# Mutating a nanobody against a Fis-like protein

The target is a putative Fis-like DNA-binding protein from Gammaproteobacteria.

Target sequence: MNTEALLRKVEPVTDSSEQNNLLTPSESSQTLRDSVEKALQNYFDHLDGQPVVDIYDMVLSEVEAPLLETVMKYTRDNQTKASIVLGLNRGTLRKKLKQYGML

Starting nanobody, numbered sequentially along the chain: ELQLVESGGGLVQAGGSLTVSCAASGFTFIQYLMGWSRQAPGKERELVAGILPLGSASYADTVKGRFTISRDNAKNTLYLQMNSLKPEDTAMYYCARGKSYVFSLENFDYWGQGTQVTVSG

In silico complex, binder last:
Amino acid sequence: MNTEALLRKVEPVTDSSEQNNLLTPSESSQTLRDSVEKALQNYFDHLDGQPVVDIYDMVLSEVEAPLLETVMKYTRDNQTKASIVLGLNRGTLRKKLKQYGML
Amino acid sequence: ELQLVESGGGLVQAGGSLTVSCAASGFTFIQYLMGWSRQAPGKERELVAGILPLGSASYADTVKGRFTISRDNAKNTLYLQMNSLKPEDTAMYYCARGKSYVFSLENFDYWGQGTQVTVSG
């Protein structure tokens, strides 16, 4: 399994690369960094004065869930292969899958 | 006062689509994992889908690919778009709030009174 393929960025969608009459401005974050930064800024803007707590676990959960889902799909639900792709031991992988309702 | 009010249920033909929604009030909606559960007649309640504060979601295998959970944090509203509905999707659908970021029924500490979805055919 080639982990470098999982680390490649999705090629930017050009405005006219896919002719559909849905001309949407390129709005998506171009990097994972940008996505996290935007999401957190939006989160801080909408707290309405509430204390900021537990944000570390919140953000890690937001990233971890799609990471696990995507790798499980890539390995066709093969947990042994998925553990190798993720660099986690099988026990740790199973605990995380259970946490996110994937087991 | 904390409230979760579901709406949008109804009768739908098999293969059809329906969106249910949940208006939340009385707490800071964006801070919480939110979810949908359902209970069919004679069955135990089951988790359908959950969504984290910033949009990461997980689905039960029985609805994966057909249902989409989403949230509008500015409107404090949770949604479940249900496509390709089957008779076995017939159930009372409940909006629920999680006390942590764990996708399990045991993690929900509040839920509404539900909205009925009935799929005929």

Every structure and every effect on binding described here comes from calculation, not experiment.

Design 1. Mutating the binder's glutamine 31 to isoleucine, in CDR1, is predicted to weaken binding. Gln31 rests against target Tyr43 and Leu47 and forms a hydrogen bond to the backbone of target Pro51. An isoleucine side chain cannot make that bond, which may explain the loss, although the variant's pose is too uncertain to show its contacts. The starting nanobody remains the reference, meaning the best design so far and the one on which the next mutation is made.

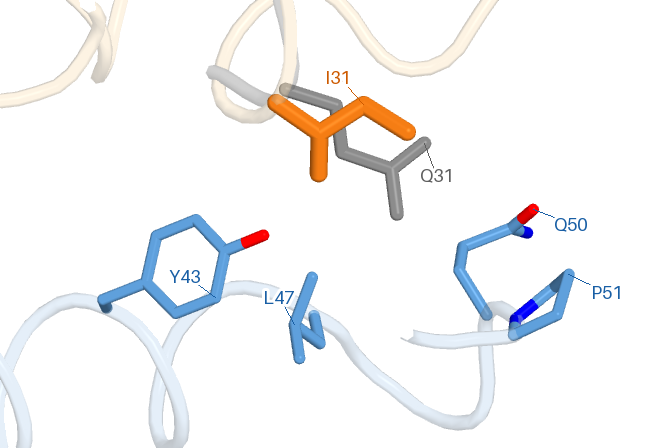
Glutamine 31 to isoleucine, with the old side chain in gray, the new one in orange, and target Tyr43, Leu47, Gln50 and Pro51 in blue. In every panel, a dashed line is a polar contact in that particular model; some don't hold up in repeat predictions, and the text doesn't count them.

Design 2. Changing valine 102 to threonine in the binder's CDR3 leaves predicted binding essentially unchanged. Val102 only grazes target Gln99, whereas Thr102 settles against it. The two side chains have nearly the same shape, and the added hydroxyl finds no hydrogen-bond partner on the target, so the swap seems to offer little. Val102 stays.

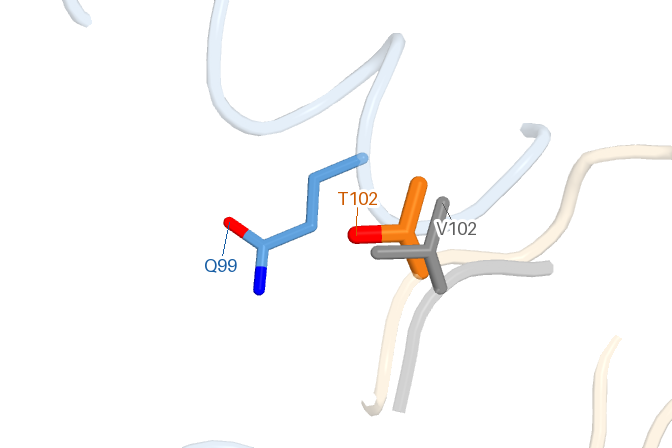
Valine 102 to threonine, beside target Gln99.

Design 3. The binder mutation glutamine 31 to phenylalanine is disfavored by the calculation. The ring still lies against target Tyr43 and Leu47, but the hydrogen bond to the target's Pro51 backbone is gone. Together with design 1, this suggests that nonpolar contact does not make up for glutamine's amide, and the mutation is dropped.

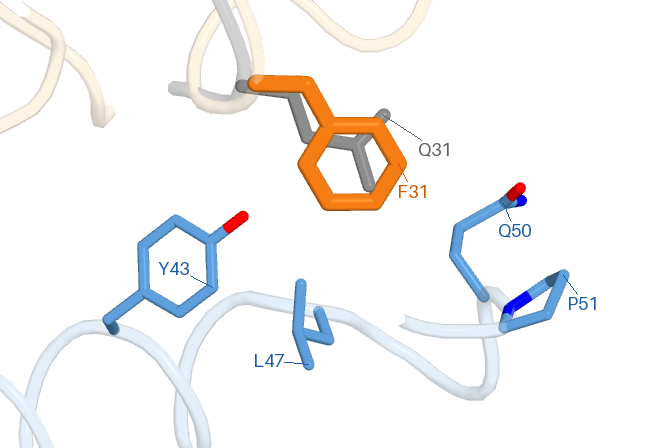
Glutamine 31 to phenylalanine, with target Tyr43, Leu47, Gln50 and Pro51.

Design 4. With tyrosine 59 to leucine, in the binder's CDR2, predicted affinity is higher. Tyr59 makes only marginal contact with target Gly101, and the smaller Leu59 has no consistent contact with the target at all. The contacts therefore do not explain the gain. This design becomes the reference, and Leu59 is carried forward.

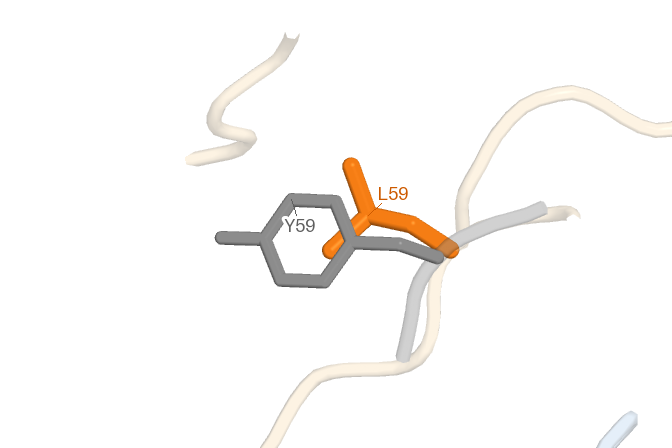
Tyrosine 59 to leucine, with no target residue near enough to be drawn.

Design 5. In the binder's CDR1, threonine 28 to arginine reduces predicted binding. Thr28 leans on target Gln50. Arg28 keeps that contact and adds hydrogen bonds to Gln50 and the target's Pro51 backbone, while binder Gln31 switches its bond from Pro51 to the backbone of target Val53. Elsewhere, the backbone of binder Tyr101 gains a bond to target Gln99, but binder Ile30 and Leu54 lose touch with target His46 and Ala39, respectively. The long side chain appears to gain its bonds at the expense of the surrounding fit, so a mutation is best judged across the whole interface. Thr28 is retained.

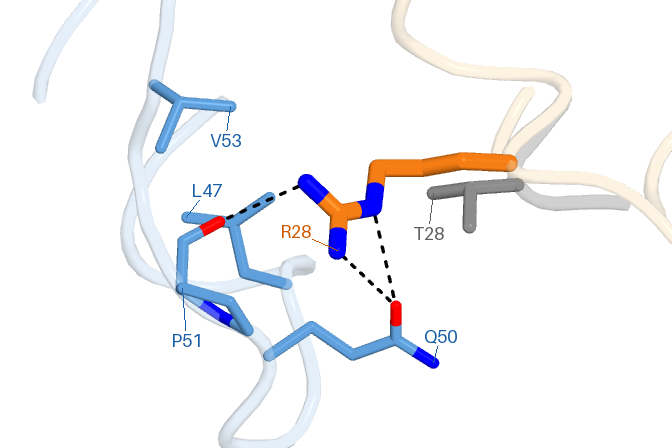
Threonine 28 to arginine, with target Leu47, Gln50, Pro51 and Val53.

Design 6. Predicted affinity is far lower after mutating phenylalanine 103 to aspartate in the binder's CDR3. Phe103 lies against target Gln99 and Tyr100, and its backbone is hydrogen-bonded to that of Gln99. The variant cannot be placed reliably on the target, but a short, charged side chain is probably a poor substitute for a ring, since it covers less surface and is costly to remove from water. The reference stands.

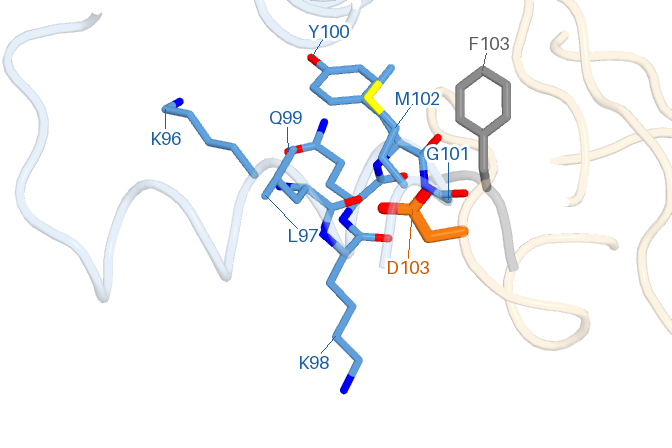
Phenylalanine 103 to aspartate, laid onto the earlier design's pose, with target residues Lys96 through Met102.

Design 7. The mutation leucine 54 to phenylalanine, in the binder's CDR2, is strongly disfavored by the calculation. Leu54 nestles among target Ala39, Tyr43, Met58 and Glu62, all in helices, and its backbone bonds to Glu62. Phe54 keeps these contacts, yet the backbone of binder Gly55 loses its bond to Glu62, and binder Ile30 parts from target His46. A reasonable inference is that the ring is too bulky and shifts the binder. Leu54 is kept.

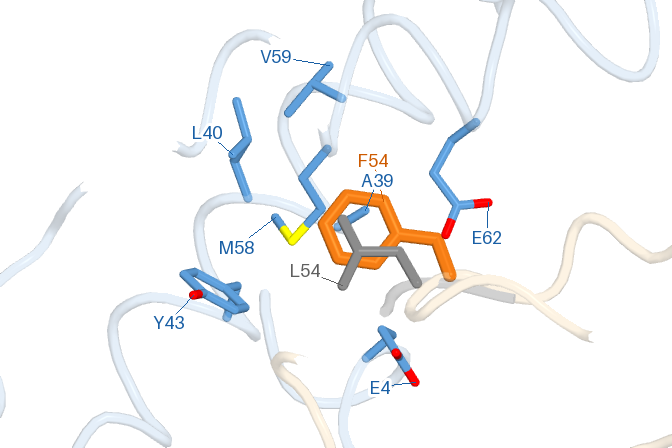
Leucine 54 to phenylalanine, with target residues including Ala39, Tyr43, Met58 and Glu62.

Design 8. Changing isoleucine 30 to methionine in the binder's CDR1 is predicted to strengthen binding. Ile30 touches target Tyr43 and His46, and Met30 keeps both while also reaching target Leu47. Its longer, unbranched and flexible side chain probably follows this largely nonpolar helix face better, enough to outweigh a lost contact between binder Leu54 and target Ala39. The new reference carries both Met30 and Leu59.

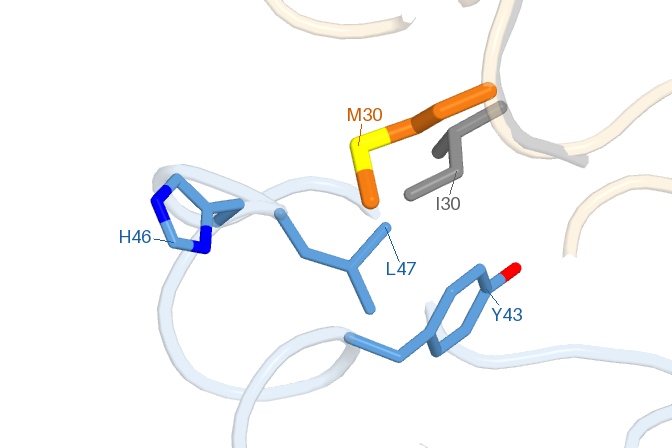
Isoleucine 30 to methionine, with target Tyr43, His46 and Leu47.

Design 9. The binder mutation leucine 54 to phenylalanine, now made alongside Met30, greatly reduces predicted binding. Phe54 retains leucine's contacts with target Tyr43, Met58 and Glu62 and adds Ala39. However, binder Ser56 loses its bond to the Glu62 backbone, and binder Gln31 exchanges target Leu47 and Pro51 for Met58 and Val53. A new bond from binder Ser58 to the backbone of target Gly101 evidently does not compensate. In both backgrounds the ring seems to unsettle the loop's hold on Glu62, and the reference is unchanged.

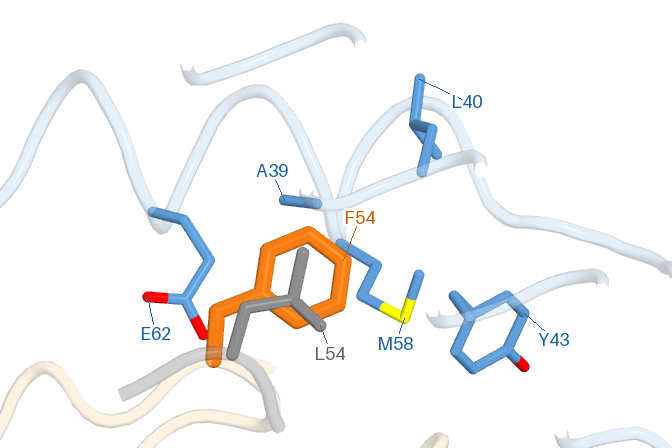
Leucine 54 to phenylalanine, with target Ala39, Leu40, Tyr43, Met58 and Glu62.

Design 10. Mutating serine 56 to aspartate in the binder's CDR2 makes predicted affinity much lower. Ser56 sits against target Glu62 in a network of hydrogen bonds involving the backbone and side chain of each residue. Asp56 loses that network and puts a negative charge beside the negative glutamate, so repulsion and lost bonds are the likely causes. CDR1 contacts also rearrange, with binder Gln31 leaving target Leu47 and Pro51 for Val52. Ser56 remains.

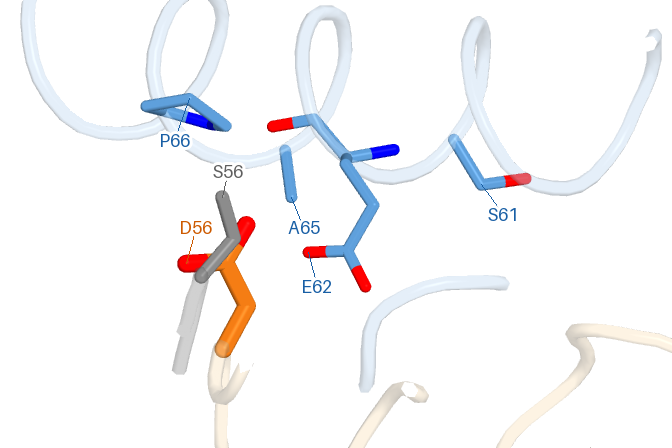
Serine 56 to aspartate, with target Ser61, Glu62, Ala65 and Pro66.

Design 11. Proline 53 to isoleucine, also in the binder's CDR2, is predicted to weaken binding severely. Pro53 contacts target Met58, and the variant yields no trustworthy pose for comparison. Both residues are nonpolar, but proline's ring restricts the backbone, so it may help shape the loop that presents binder residues 54 to 56. The mutation is not kept.

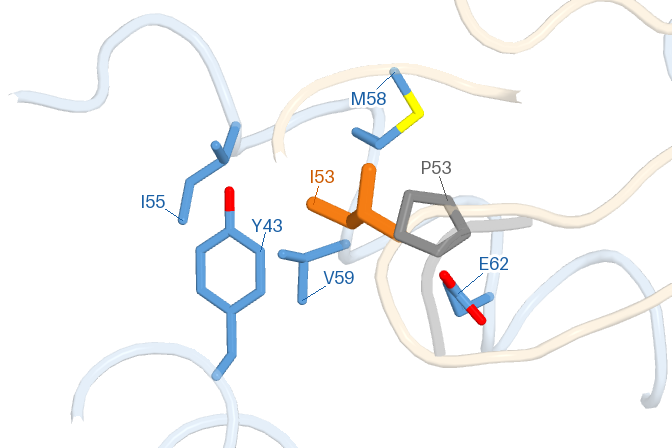
Proline 53 to isoleucine, with target Tyr43, Ile55, Met58, Val59 and Glu62.

Design 12. With leucine 52 to tyrosine in the same binder loop, predicted binding is sharply reduced. Leu52 and Tyr52 both rest on target Ser61 and Glu62, so the contacts do not account for the difference. The larger, more rigid side chain may fit poorly against this helix, but that is conjecture. The reference keeps Leu52.

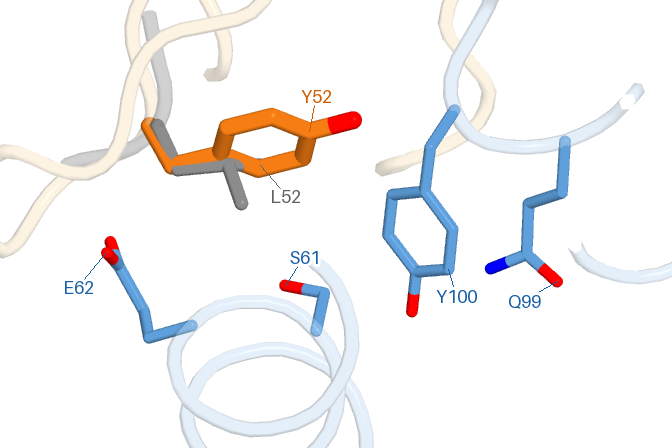
Leucine 52 to tyrosine, with target Ser61, Glu62, Gln99 and Tyr100.

Design 13. Changing the binder's leucine 54 to tyrosine is heavily disfavored by the calculation. Leu54 fits against target Tyr43, Met58 and Glu62, whereas the tyrosine variant has no dependable placement. Taken with both phenylalanine designs, this suggests a space that accommodates leucine but not an aromatic ring. The mutation is discarded.

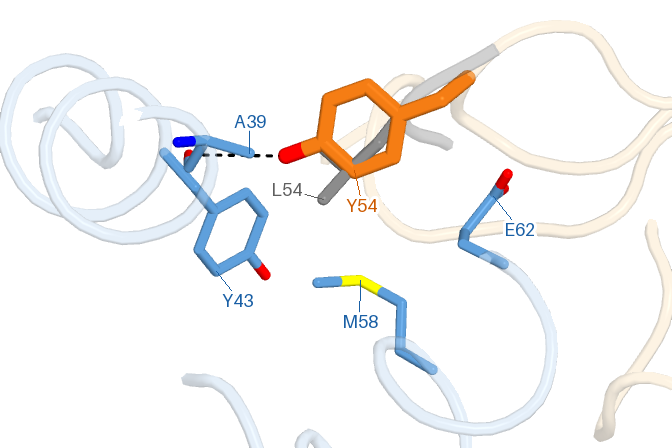
Leucine 54 to tyrosine, with target Ala39, Tyr43, Met58 and Glu62.

Design 14. Phenylalanine 103 to leucine, in the binder's CDR3, lowers predicted affinity. Leu103 preserves the backbone bond to target Gln99 and the contact with target Tyr100, but it no longer packs against Gln99. The penalty is milder than aspartate's in design 6, consistent with a site that rewards nonpolar character and the breadth of a ring. Phe103 stays.

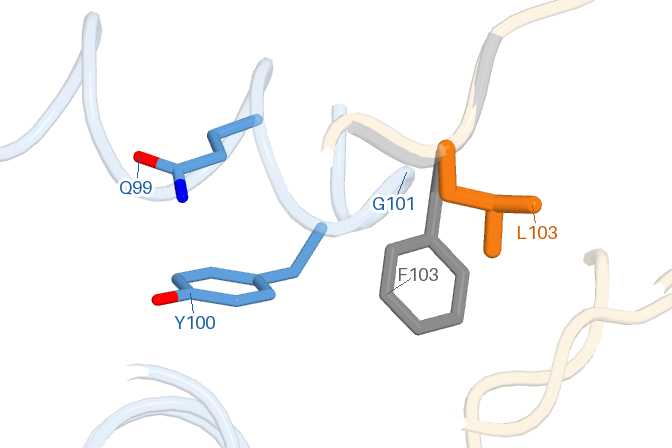
Phenylalanine 103 to leucine, with target Gln99, Tyr100 and Gly101.

Design 15. The binder mutation methionine 30 to tryptophan is predicted to weaken binding greatly. Trp30 keeps methionine's contacts with target Tyr43 and Leu47 but trades His46 for Gln50, and the neighboring binder Gln31 loses contact with Leu47. Methionine's advantage over isoleucine thus seems to lie in flexible reach, which a bulky, rigid indole cannot reproduce. Met30 is retained.

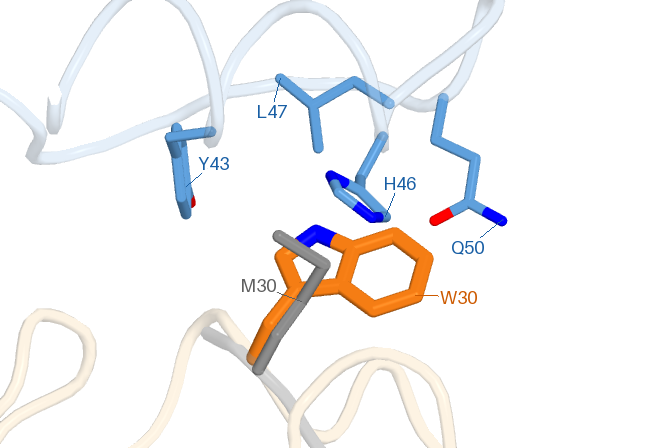
Methionine 30 to tryptophan, with target Tyr43, His46, Leu47 and Gln50.

Design 16. Mutating the binder's glutamine 31 to methionine reduces predicted binding. Gln31 touches target Leu47 and bonds to the Pro51 backbone, while Met31 moves onto target Val52 and Val53. The backbones of binder Met30 and Tyr101 gain bonds to target Tyr43 and Gln99, respectively, and binder Thr28 loses the bond it makes to target Gln50 in the reference. Methionine resembles glutamine in length, so the missing amide is again a plausible cause. Gln31 is kept.

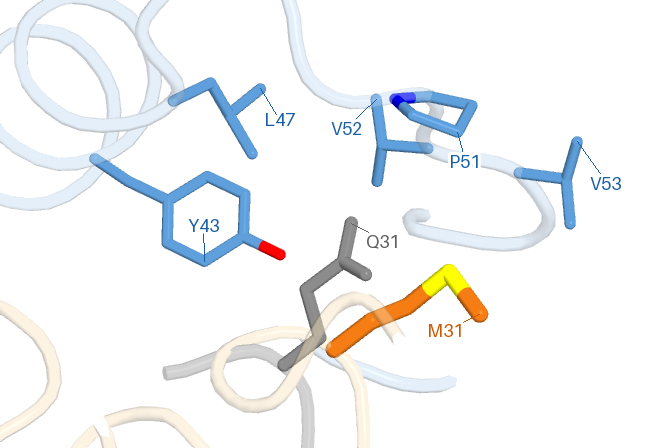
Glutamine 31 to methionine, with target Tyr43, Leu47, Pro51, Val52 and Val53.

The best design overall is design 8, which combines tyrosine 59 to leucine with isoleucine 30 to methionine. Its predicted affinity is far higher than the starting nanobody's, and its interface is modelled with moderate confidence.

Final sequence: ELQLVESGGGLVQAGGSLTVSCAASGFTFMQYLMGWSRQAPGKERELVAGILPLGSASLADTVKGRFTISRDNAKNTLYLQMNSLKPEDTAMYYCARGKSYVFSLENFDYWGQGTQVTVSG

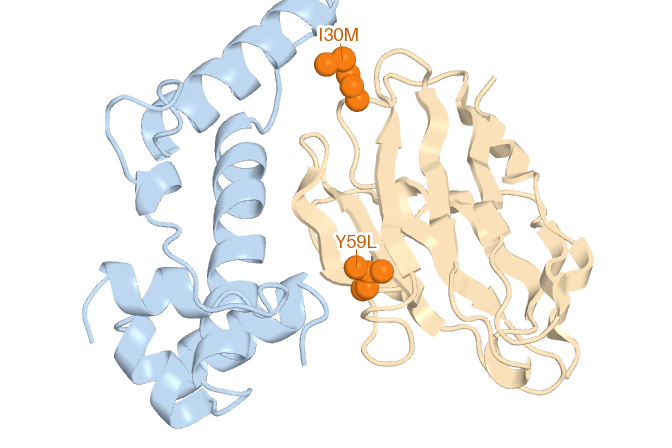
The whole final complex, with the target in pale blue, the binder in pale orange, and the mutated Met30 and Leu59 side chains as orange spheres.

Against this target, the predictions favor a compact CDR2 fitted to the helix bearing target Met58, Ser61 and Glu62. That means leucine at binder positions 52 and 54, proline at 53, and a small, neutral serine at 56, which joins the backbone of residues 54 and 55 in hydrogen bonding to Glu62. In CDR1, they favor a flexible, nonpolar methionine at 30 for target Tyr43, His46 and Leu47, and a glutamine at 31 that can bond to the target backbone. In CDR3, they favor an aromatic ring at 103 against target Gln99 and Tyr100, while position 102 accepts valine or threonine. Leucine is preferred to tyrosine at binder position 59, for reasons the contacts do not reveal.

The binder changes that the predictions advise against are aromatic bulk at 30, 52 or 54, negative charge at 56 or 103, isoleucine in place of Pro53, nonpolar replacements for Gln31, and arginine at 28.